# A nanobody against a tyrosinase C-terminal domain from Laccaria

Our target is a tyrosinase C-terminal domain-containing protein from the fungus Laccaria, and the sequence we use may be just one domain of it. The site is a surface of strands, bordered by loops and a short helical stretch, where aromatic and aliphatic side chains lie among polar ones.

Here is the target: MNFWDWTARIECEKYELGQSYTVIVFLGEVPEDPMDWLICPQFVGAHHAMVDSGRGPVLEEGFVHLSTAIAERSHLGSLEPKAVEPYLKKNLNWRVQKKDDSAAQLNSLEVCIFATRMIYPPDSHFPVPAEKRRFGSITHGRQGGCRSL

And here is the starting binder, a 124-residue nanobody: QVQLVESGGGLVQAGGSLKVSCAASGRIFSNRQYAWFRQAPGKEREFVSGIFFEVFKLYADSVKGRFTISRDNTKNTVSLQMDSLKPEDTAVYYCAAFRLGIGGGPPEPEGLYWGQGTQVTVSS

Here is the predicted structure of the unmutated complex.
């Protein structure tokens, strides 16, 4: 018995924008007005980058959990990669928002999708990770997507 | 900080039905995965069913098609409807709650909670 647990990893150069920002993840069509991004039904989660007066290069890393949104919204009835990969290729989107709520672009941004195969061994009381996979193709080729396959 | 209390166990004839429930107290019902385990005399505790990511349901092969797990966020309960019961379903049924690690790591040890169990007995 097993299931897959899906996560977006967000990486960027911490100081690229010179201010704090939020990387927001969506499933479905993203509203045109940035004022709607954190309150729209497509919203999945966000990574808030707290930027002090420091300087780079420094890697900023965050995670947005996807499995619940996929399970609730996709109607796939499955979390298997064969079903989920096409769904995420079609529906996964992201945006960067500045402190004043306006849109920004992070040239260093990489949103890369990972999933862990979780198993229930017969003698275990909770699931354990068996295999973690990187799904670079889901976002590869997009601005802010994974740079390698 | 979190207590899990099972209820609804009892004696039922083979072929009958029973519903066990797990009530979670405390402030952290959300963002947890819930599972039912059972332990028969002389046997190891085994997974029965789980509800993950709010809606994703898993079943052990031995109970598929007979048991249905459900979650009620308004009552902070997770329930297991058990139909077509067999004598081999006789066990103490335990509710468990846990968080999965970010990025698919193992469950957080401090976030793992067990109920005290409820006895289900299926007579032949």
């Amino acid at each position: 018995m097993n299931f897959w647990d899906w996560t977006a990893r967000i990486e960027c150069e911490k100081y690229e924008l010179g201010q704090s920002y939020t990387v927001i993840v969506f499933l479905g069509e993203v509203p045109e007005d940035p004022m709607d991004w954190l309150i729209c039904p497509q919203f999945v989660g966000a990574h808030h980058a707290m930027v002090d007066s420091g300087r780079g290069p420094v890697l900023e890393e965050g995670f947005v959990h996807l499995s619940t949104a996929i399970a609730e919204r996709s109607h796939l009835g499955s979390l298997e990669p064969k079903a989920v990969e096409p769904y995420l290729k079609k529906n996964l989107n992201w945006r960067v928002q500045k402190k004043d709520d306006s849109a920004a672009q992070l040239n260093s941004l990489e949103v890369c999708i990972f999933a862990t195969r979780m198993i229930y061994p017969p003698d275990s009381h909770f699931p354990v990770p068996a295999e973690k996979r990187r799904f670079g193709s889901i976002t590869h080729g997009r601005q802010g997507g994974c740079r390698s396959l | 900080q979190v207590q899990l209390v099972e209820s609804g166990g009892g004696l039922v004839q083979a072929g009958g039905s029973l519903k066990v429930s797990c009530a979670a107290s405390g402030r952290i019902f959300s963002n947890r995965q819930y599972a039912w385990f059972r332990q028969a005399p002389g046997k190891e505790r085994e997974f029965v069913s789980g509800i993950f990511f709010e809606v994703f349901k898993l079943y052990a092969d031995s109970v598929k098609g007979r048991f249905t797990i459900s979650r009620d966020n308004t009552k902070n309960t997770v329930s297991l409807q058990m139909d077509s019961l067999k004598p081999e379903d006789t066990a103490v049924y335990y509710c468990a709650a846990f968080r999965l690690g970010i990025g698919g790591g193992p469950p957080e040890p401090e976030g793992l909670y067990w109920g005290q169990g409820t006895q289900v007995t299926v007579s032949s």

Positions are numbered sequentially along each chain, without an antibody scheme. Every complex we discuss is a model, and every binding outcome is predicted from such models rather than measured.

Each mutant is compared with the parent sequence, meaning the best design up to that point. Replacements are always in the binder, and they come in threes, so we can seldom credit or blame just one.

## CDR3 along the target's strands

We begin with G103A/P107S/P109Y, all in CDR3. Gly103 grazes the target's Thr7, Thr116 and Lys132, Pro107 rests on its Phe126 and Pro127, and Pro109 has no lasting contact. Predicted affinity falls. Tyr109 reaches target Phe126, but Ala103 only skims the surface, Ser107 finds no steady partner, and binder Pro106 leaves target Pro129. The lost proline packing may outweigh the gain.

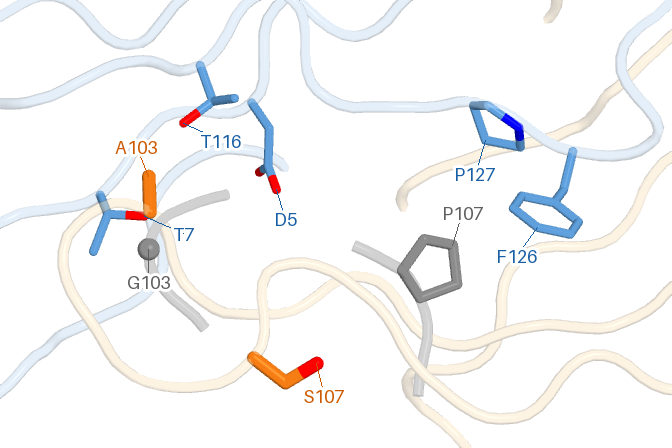
G103A and P107S near target Asp5, Thr7, Thr116, Phe126 and Pro127, with old side chains gray, new ones orange and target residues blue. In every panel, a dashed line is a polar contact in that particular model; a bond that most other predictions lack is treated as absent in the text.

Next comes V55G/G103E/L112T. Besides Gly103, this changes Val55 of CDR2, which lies against the target's helical Ala71 and Glu72, and Leu112 of CDR3, against its Phe126. The modelled interaction gets much weaker, and no reliable pose emerges. Plausibly, trimming two nonpolar side chains while adding a charge near the interface costs too much.

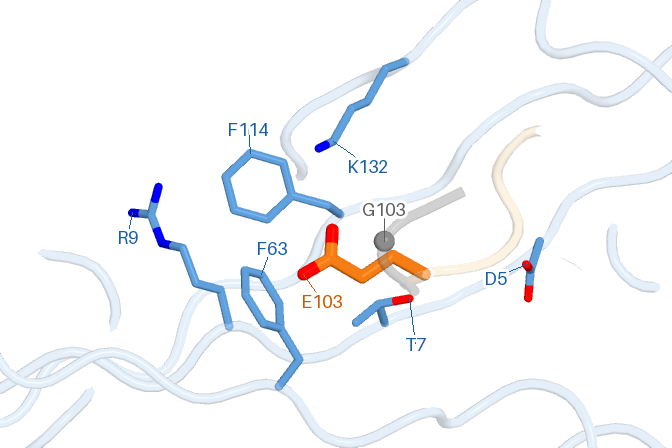
G103E laid onto the parent's pose, near target Asp5, Thr7, Arg9, Phe63 and Lys132.

## CDR2 and the surface around target Phe3

In F52W/L58N/I102V, two replacements are in CDR2: Phe52 touches target Phe3 and Tyr120, and Leu58 touches Met1 and Phe3. Ile102, in CDR3, sits on target Phe63. Predicted affinity falls sharply, leaving no trustworthy complex. Tryptophan may crowd the space beside target Phe3, and asparagine is a poor partner for so greasy a patch.

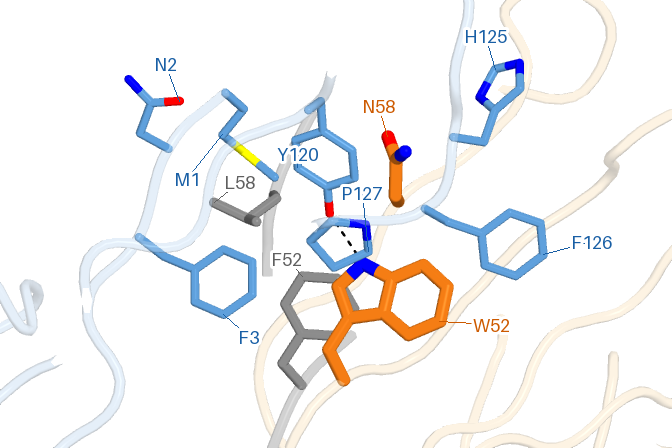
F52W and L58N beside target Met1, Phe3, Tyr120 and Phe126.

F52S/V55G/F56R changes Phe52 and Val55 again, along with Phe56, which covers the target's loop residues Ser78 and Leu79. Here the modelled interaction is far weaker, and the binder cannot be placed with confidence. The likely cause is that much of CDR2's hydrophobic face goes at once.

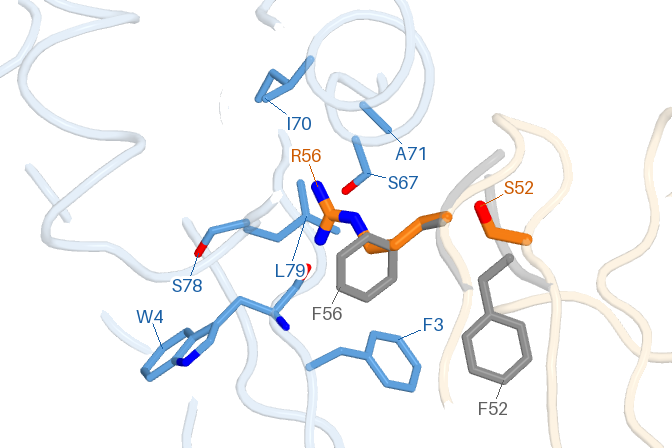
F56R and F52S laid onto the parent's pose, near target Phe3, Ala71, Ser78 and Leu79.

Now consider F53Q/F98Y/P107E. The Phe53 ring in CDR2 nestles among target Phe3, Asp5, His65, Ser67, Thr68 and Leu79, while Phe98 and Pro107 of CDR3 share target Phe126 and Pro127. We see a large fall in predicted affinity, with no dependable pose. Glutamine probably cannot fill the ring's place, though the other replacements also bring polar groups to nonpolar contacts.

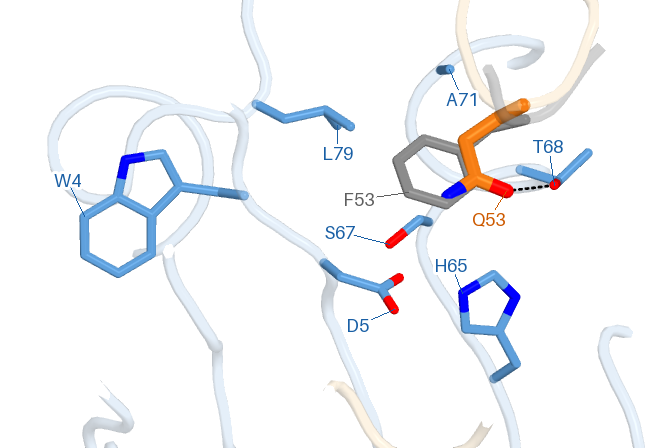
F53Q among target Asp5, His65, Ser67, Thr68 and Leu79.

F52L/L58I/G103Y returns to the pair of binder residues on target Phe3, and to the glycine that brushes target Thr7 and Lys132. Predicted affinity rises, and this mutant becomes the parent sequence. Leu52 keeps target Phe3 while giving up Tyr120, and Ile58 keeps Met1 and Phe3. Tyr103 spreads over target Thr7, Arg9, Phe63, Phe114 and Lys132, with a backbone hydrogen bond to that lysine. A ring covering what glycine left bare is an attractive explanation, although nothing isolates it.

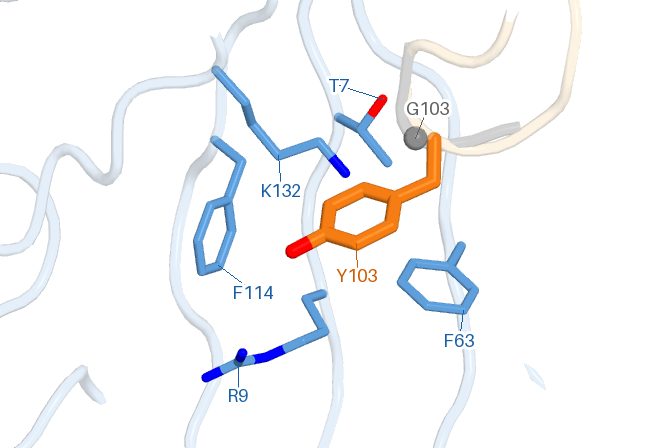
G103Y against target Thr7, Arg9, Phe63, Phe114 and Lys132.

## From target Phe63 to the Pro127 region

F56Y/F98D/Y103H alters that tyrosine and its broad contact, together with Phe56 on target Ser78 and Leu79, and Phe98, now on target Pro127. The modelled interaction weakens greatly, and the pose is too uncertain to read. An aspartate could be costly to bury against proline, and histidine offers a smaller, more polar ring.

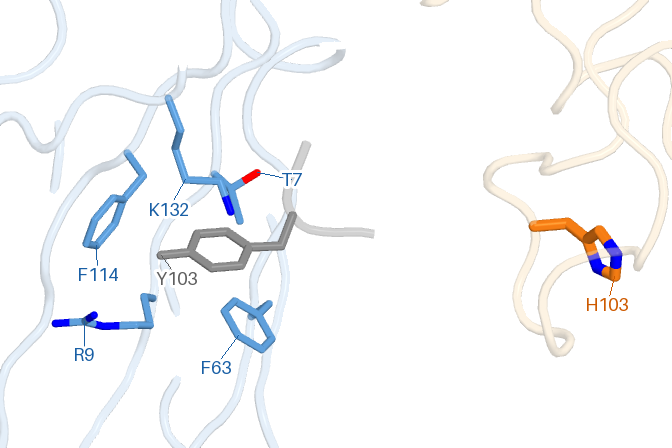
Y103H laid onto the parent's pose, near target Thr7, Arg9, Phe63, Phe114 and Lys132.

Y34F/L52I/P106Y involves all three CDRs. Tyr34 has no steady partner, Leu52 touches target Phe3, and Pro106 touches target Pro129. The modelled interaction gets stronger, so we carry all three replacements forward. Phe34 still makes no lasting contact, Ile52 stays on target Phe3, and Tyr106 covers target Val128 as well as Pro129. That extra nonpolar contact may help, even as framework Phe37 and Phe47 let go of target His125 and Tyr120, respectively.

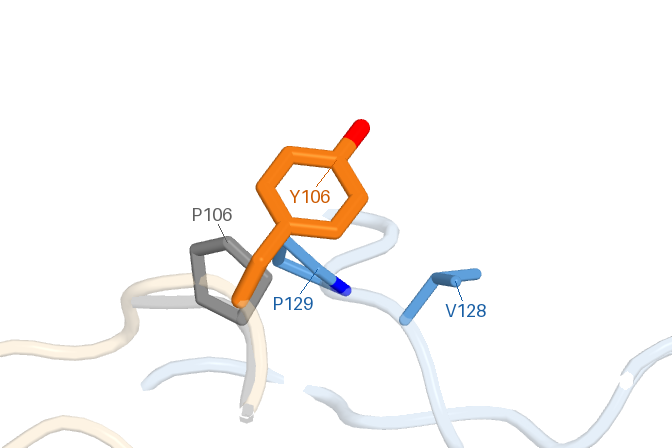
P106Y beside target Val128 and Pro129.

With F98M/I102T/Y103Q we stay within CDR3. Phe98 lies on target Tyr120 and Pro127, Ile102 skims Phe63 and His65, and Tyr103 covers Thr7, Phe63 and Phe114 while hydrogen bonding to Lys132. Predicted affinity falls a long way. Met98 packs against target Phe126 and Pro127, but Thr102 and Gln103 make only glancing contacts, and the hydrogen bond is gone. Binder Tyr106 and Pro107 lose contacts too, which suggests the whole loop loosens.

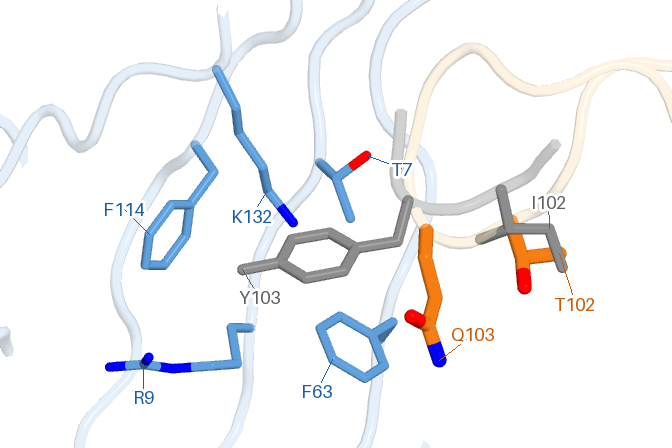
Y103Q and I102T near target Thr7, Phe63, Phe114 and Lys132.

V55G/F98I/Y103L changes the same two rings, on target Tyr120 and Pro127 and around target Phe63, plus Val55 on the target's helix. The result is a much weaker modelled interaction, without a credible pose. Staying nonpolar may not suffice where a flat ring fits, but losing the valine could be equally responsible.

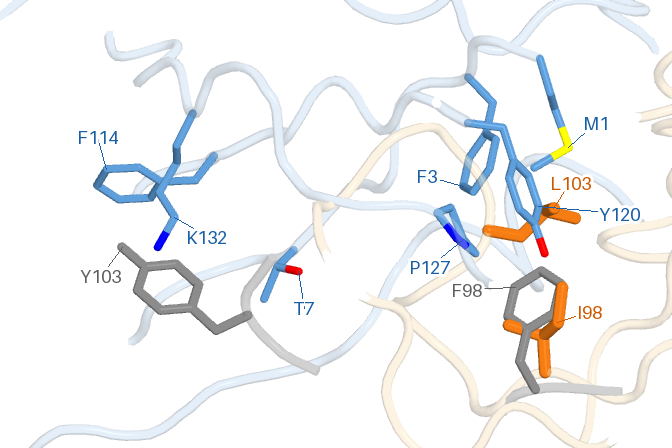
Y103L and F98I laid onto the parent's pose, near target Phe3, Phe114, Tyr120, Pro127 and Lys132.

In F53S/F98Y/L100R, we replace Phe53 in its hollow by target His65 and Leu79, Phe98 on target Tyr120 and Pro127, and Leu100 of CDR3 on target Phe3. Again predicted affinity falls steeply, and no pose is convincing. Serine would presumably leave the hollow empty, while arginine brings charge to a hydrophobic contact.

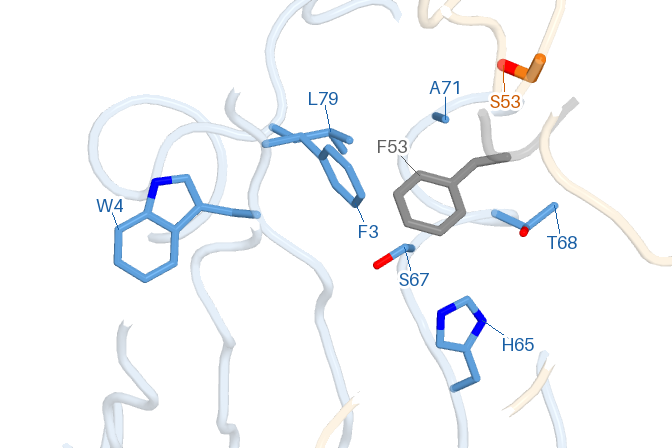
F53S laid onto the parent's pose, among target Phe3, His65, Ser67, Thr68 and Leu79.

R32Y/P107S/P109Y changes Arg32 in CDR1 and Pro109, neither with a steady partner, and Pro107, which rests on target Phe126 and Pro127. Predicted affinity rises, giving us a new parent sequence.

The binder's pose shifts. Ser107 packs against target Asp5 and Thr116, hydrogen bonding to the aspartate and making a backbone hydrogen bond with the threonine. Tyr109 lies across target Met118, Pro127 and Val128, while Tyr32 has no lasting contact. Binder Gly105 gains a backbone hydrogen bond to target Thr7, and Ile102 settles against Thr7 and His65. In exchange, Phe98 leaves target Tyr120 and Pro127, and Tyr103 leaves Thr7.

Recall that P107S/P109Y also appears in our first mutant, where predicted affinity falls. Removing the prolines may let CDR3 reseat itself on the strands, but apparently only in a suitable sequence context.

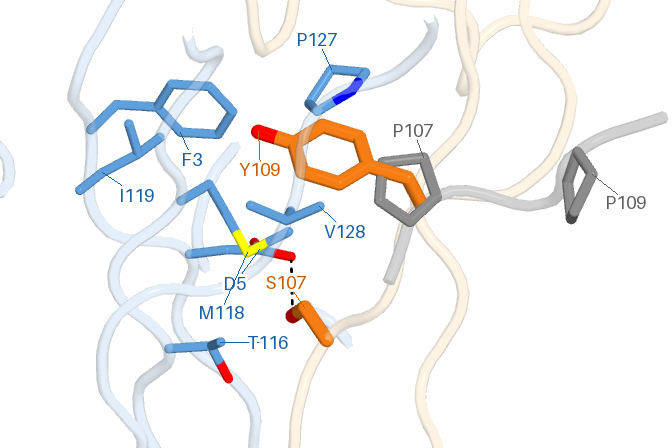
P107S and P109Y, with the old binder laid onto the new pose, near target Asp5, Thr116, Met118, Pro127 and Val128.

## The target's helix and neighboring loop

F53I/V55I/I102L keeps all three positions hydrophobic. Phe53 occupies its usual hollow, Val55 meets target Ala71 and Glu72, and Ile102 lies on target Thr7, Phe63 and His65. The modelled interaction gets far weaker, with no secure placement of the binder. Shape probably matters here, since a branched isoleucine cannot reproduce a flat ring.

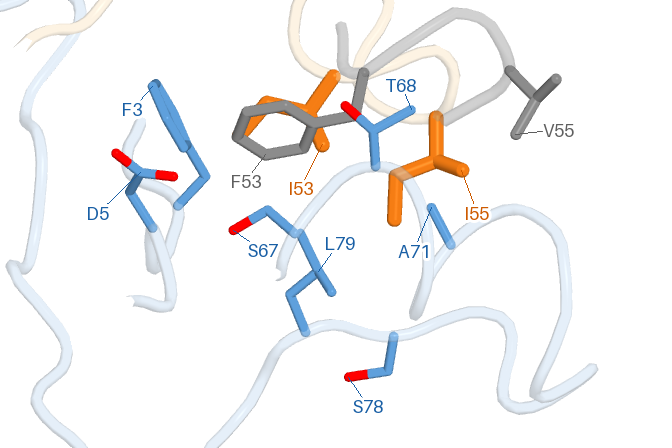
F53I and V55I near target Phe3, Ser67, Thr68, Ala71 and Leu79.

F56V/I102R/L112I replaces Phe56 on target Gly77, Ser78 and Leu79, Ile102 around target Phe63, and Leu112 on target Pro127. There is a large fall in predicted affinity. In a shifted pose, Val56 holds only target Leu79, Arg102 has no steady partner, and Ile112 moves to target Tyr120, His125 and Phe126. The hydrogen bonds from binder Gly105 to target Thr7 and from Ser107 to Asp5 disappear, perhaps because arginine unseats the loop.

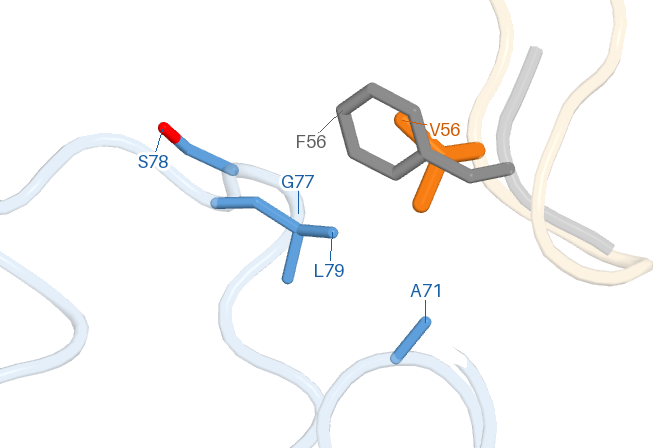
F56V beside target Ala71, Gly77, Ser78 and Leu79.

## Around target Asp5 and Met118

Take S107T/Y109V/L112P. Ser107 hydrogen bonds with target Asp5 and Thr116, Tyr109 spans Met118, Pro127 and Val128, and Leu112 touches Pro127. The modelled interaction weakens. Thr107 preserves both hydrogen bonds and adds target Met118, but Val109 reaches only Pro127, Pro112 moves to Phe126, and binder Leu100 loses Asp5. The smaller footprint at position 109 seems a likelier cause than the threonine.

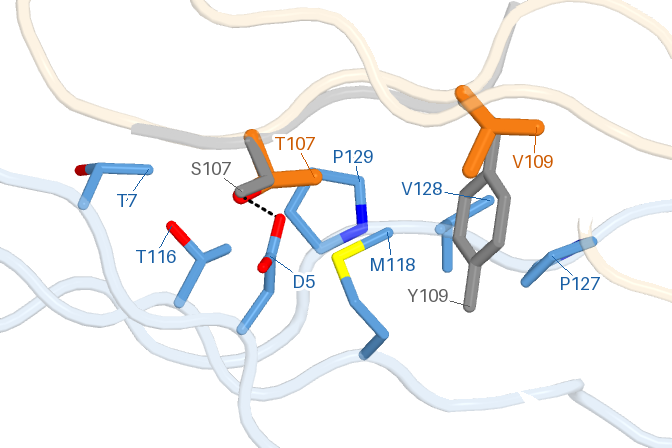
S107T and Y109V near target Asp5, Thr116, Met118, Pro127 and Val128.

F53V/F56Y/I102K changes Phe53 beside target Asp5 and His65, Phe56 on the target's Gly77 to Leu79 loop, and Ile102 on target Thr7, Phe63 and His65. Predicted affinity falls heavily, and no believable pose remains. Valine likely underfills the hollow, and lysine puts a charge against an aromatic surface. We cannot separate out the effect of the hydroxyl at 56.

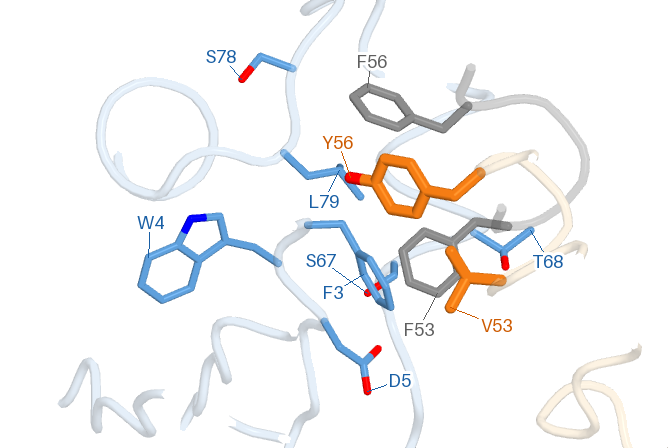
F53V and F56Y near target Phe3, Asp5, Ser67, Ser78 and Leu79.

In F98Y/G105R/S107A, the outgoing Phe98 now packs against target Met1 and Phe3, Gly105 bonds through its backbone to target Thr7, and Ser107 bonds to Asp5 and Thr116. We get a weaker modelled interaction. The pose moves, and Tyr98 hydrogen bonds to target Tyr120 while resting on Phe126 and Pro127. Neither Arg105 nor Ala107 keeps a steady contact, and binder Glu54 comes close to the like-charged target Glu72. The new hydrogen bond apparently does not repay those lost along the strands.

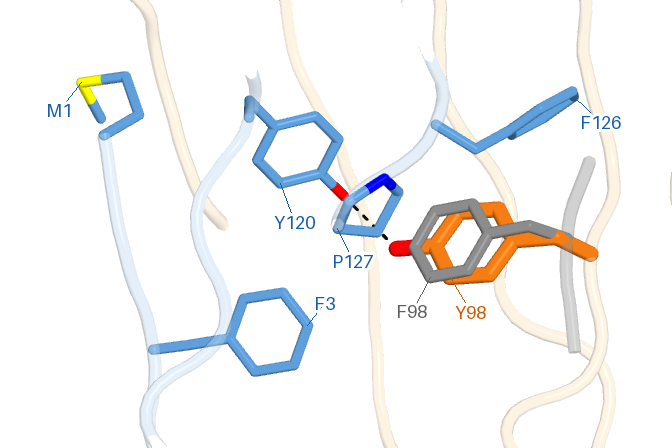
F98Y among target Met1, Phe3, Tyr120, Phe126 and Pro127.

I58Y/Y106D/Y109R replaces Ile58 on target Phe3, Tyr106, now on target Phe114, Lys132 and Arg133, and Tyr109 on target Met118, Pro127 and Val128. Predicted affinity falls markedly. The binder shifts, with Tyr58 on target Met1, Arg109 on Phe126, and binder Glu54 again near target Glu72. Asp106 finds no steady partner despite the basic residues in that region, which suggests that the tyrosine's packing is worth more than a complementary charge.

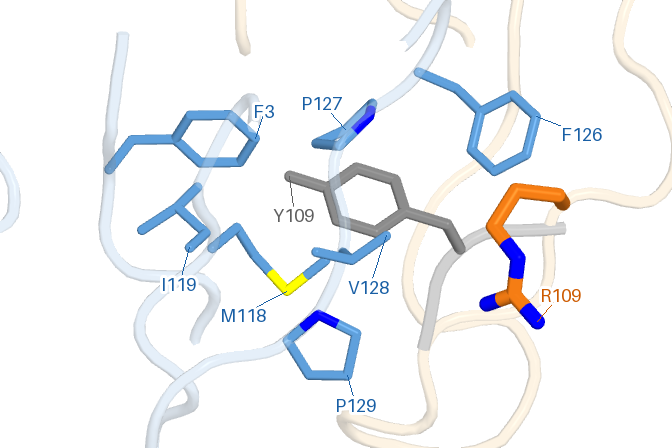
Y109R near target Met118, Phe126, Pro127 and Val128.

## The whole interface

The best design overall is the parent sequence that emerges from R32Y/P107S/P109Y. Relative to the start, it carries R32Y/Y34F/F52I/L58I/G103Y/P106Y/P107S/P109Y. Its predicted affinity is far higher, and its interface is modelled with confidence.

Its sequence is: QVQLVESGGGLVQAGGSLKVSCAASGRIFSNYQFAWFRQAPGKEREFVSGIIFEVFKIYADSVKGRFTISRDNTKNTVSLQMDSLKPEDTAVYYCAAFRLGIYGGYSEYEGLYWGQGTQVTVSS

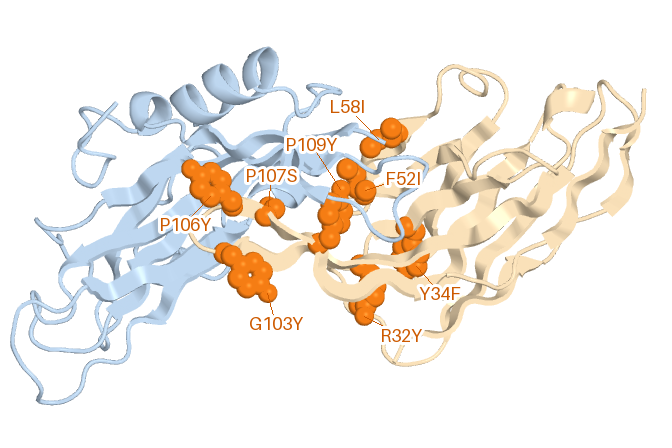
The whole final complex, with the target pale blue, the binder pale orange and the side chains that differ from the start as orange spheres.

So what does this target want? The predictions favor a hydrophobic cluster around its Phe3, supplied by binder Ile52, Ile58, Phe98 and Leu100, with framework Phe37 and Phe47 on target Tyr120 and Met1. In CDR2 they favor phenylalanine at 53 in the hollow, valine at 55 on the helix and phenylalanine at 56 on the loop. Every mutant that changes one of those three has much lower predicted affinity, though always alongside other replacements.

In CDR3, the models favor isoleucine at 102 against target Phe63, glycine at 105 beside Thr7, and a small hydroxyl side chain at 107 for Asp5. They favor tyrosines at 106 and 109, covering the patches around target Phe114 and Met118, with Leu112 on Pro127. Tyr103 is favored in the earlier pose but is not among the final steady contacts, and contacts do not explain any contribution from Tyr32 or Phe34.

The predictions argue against shrinking the rings that carry the interface, putting charges on its nonpolar patches, or disturbing the hydrogen bonds that hold CDR3 along the target's strands.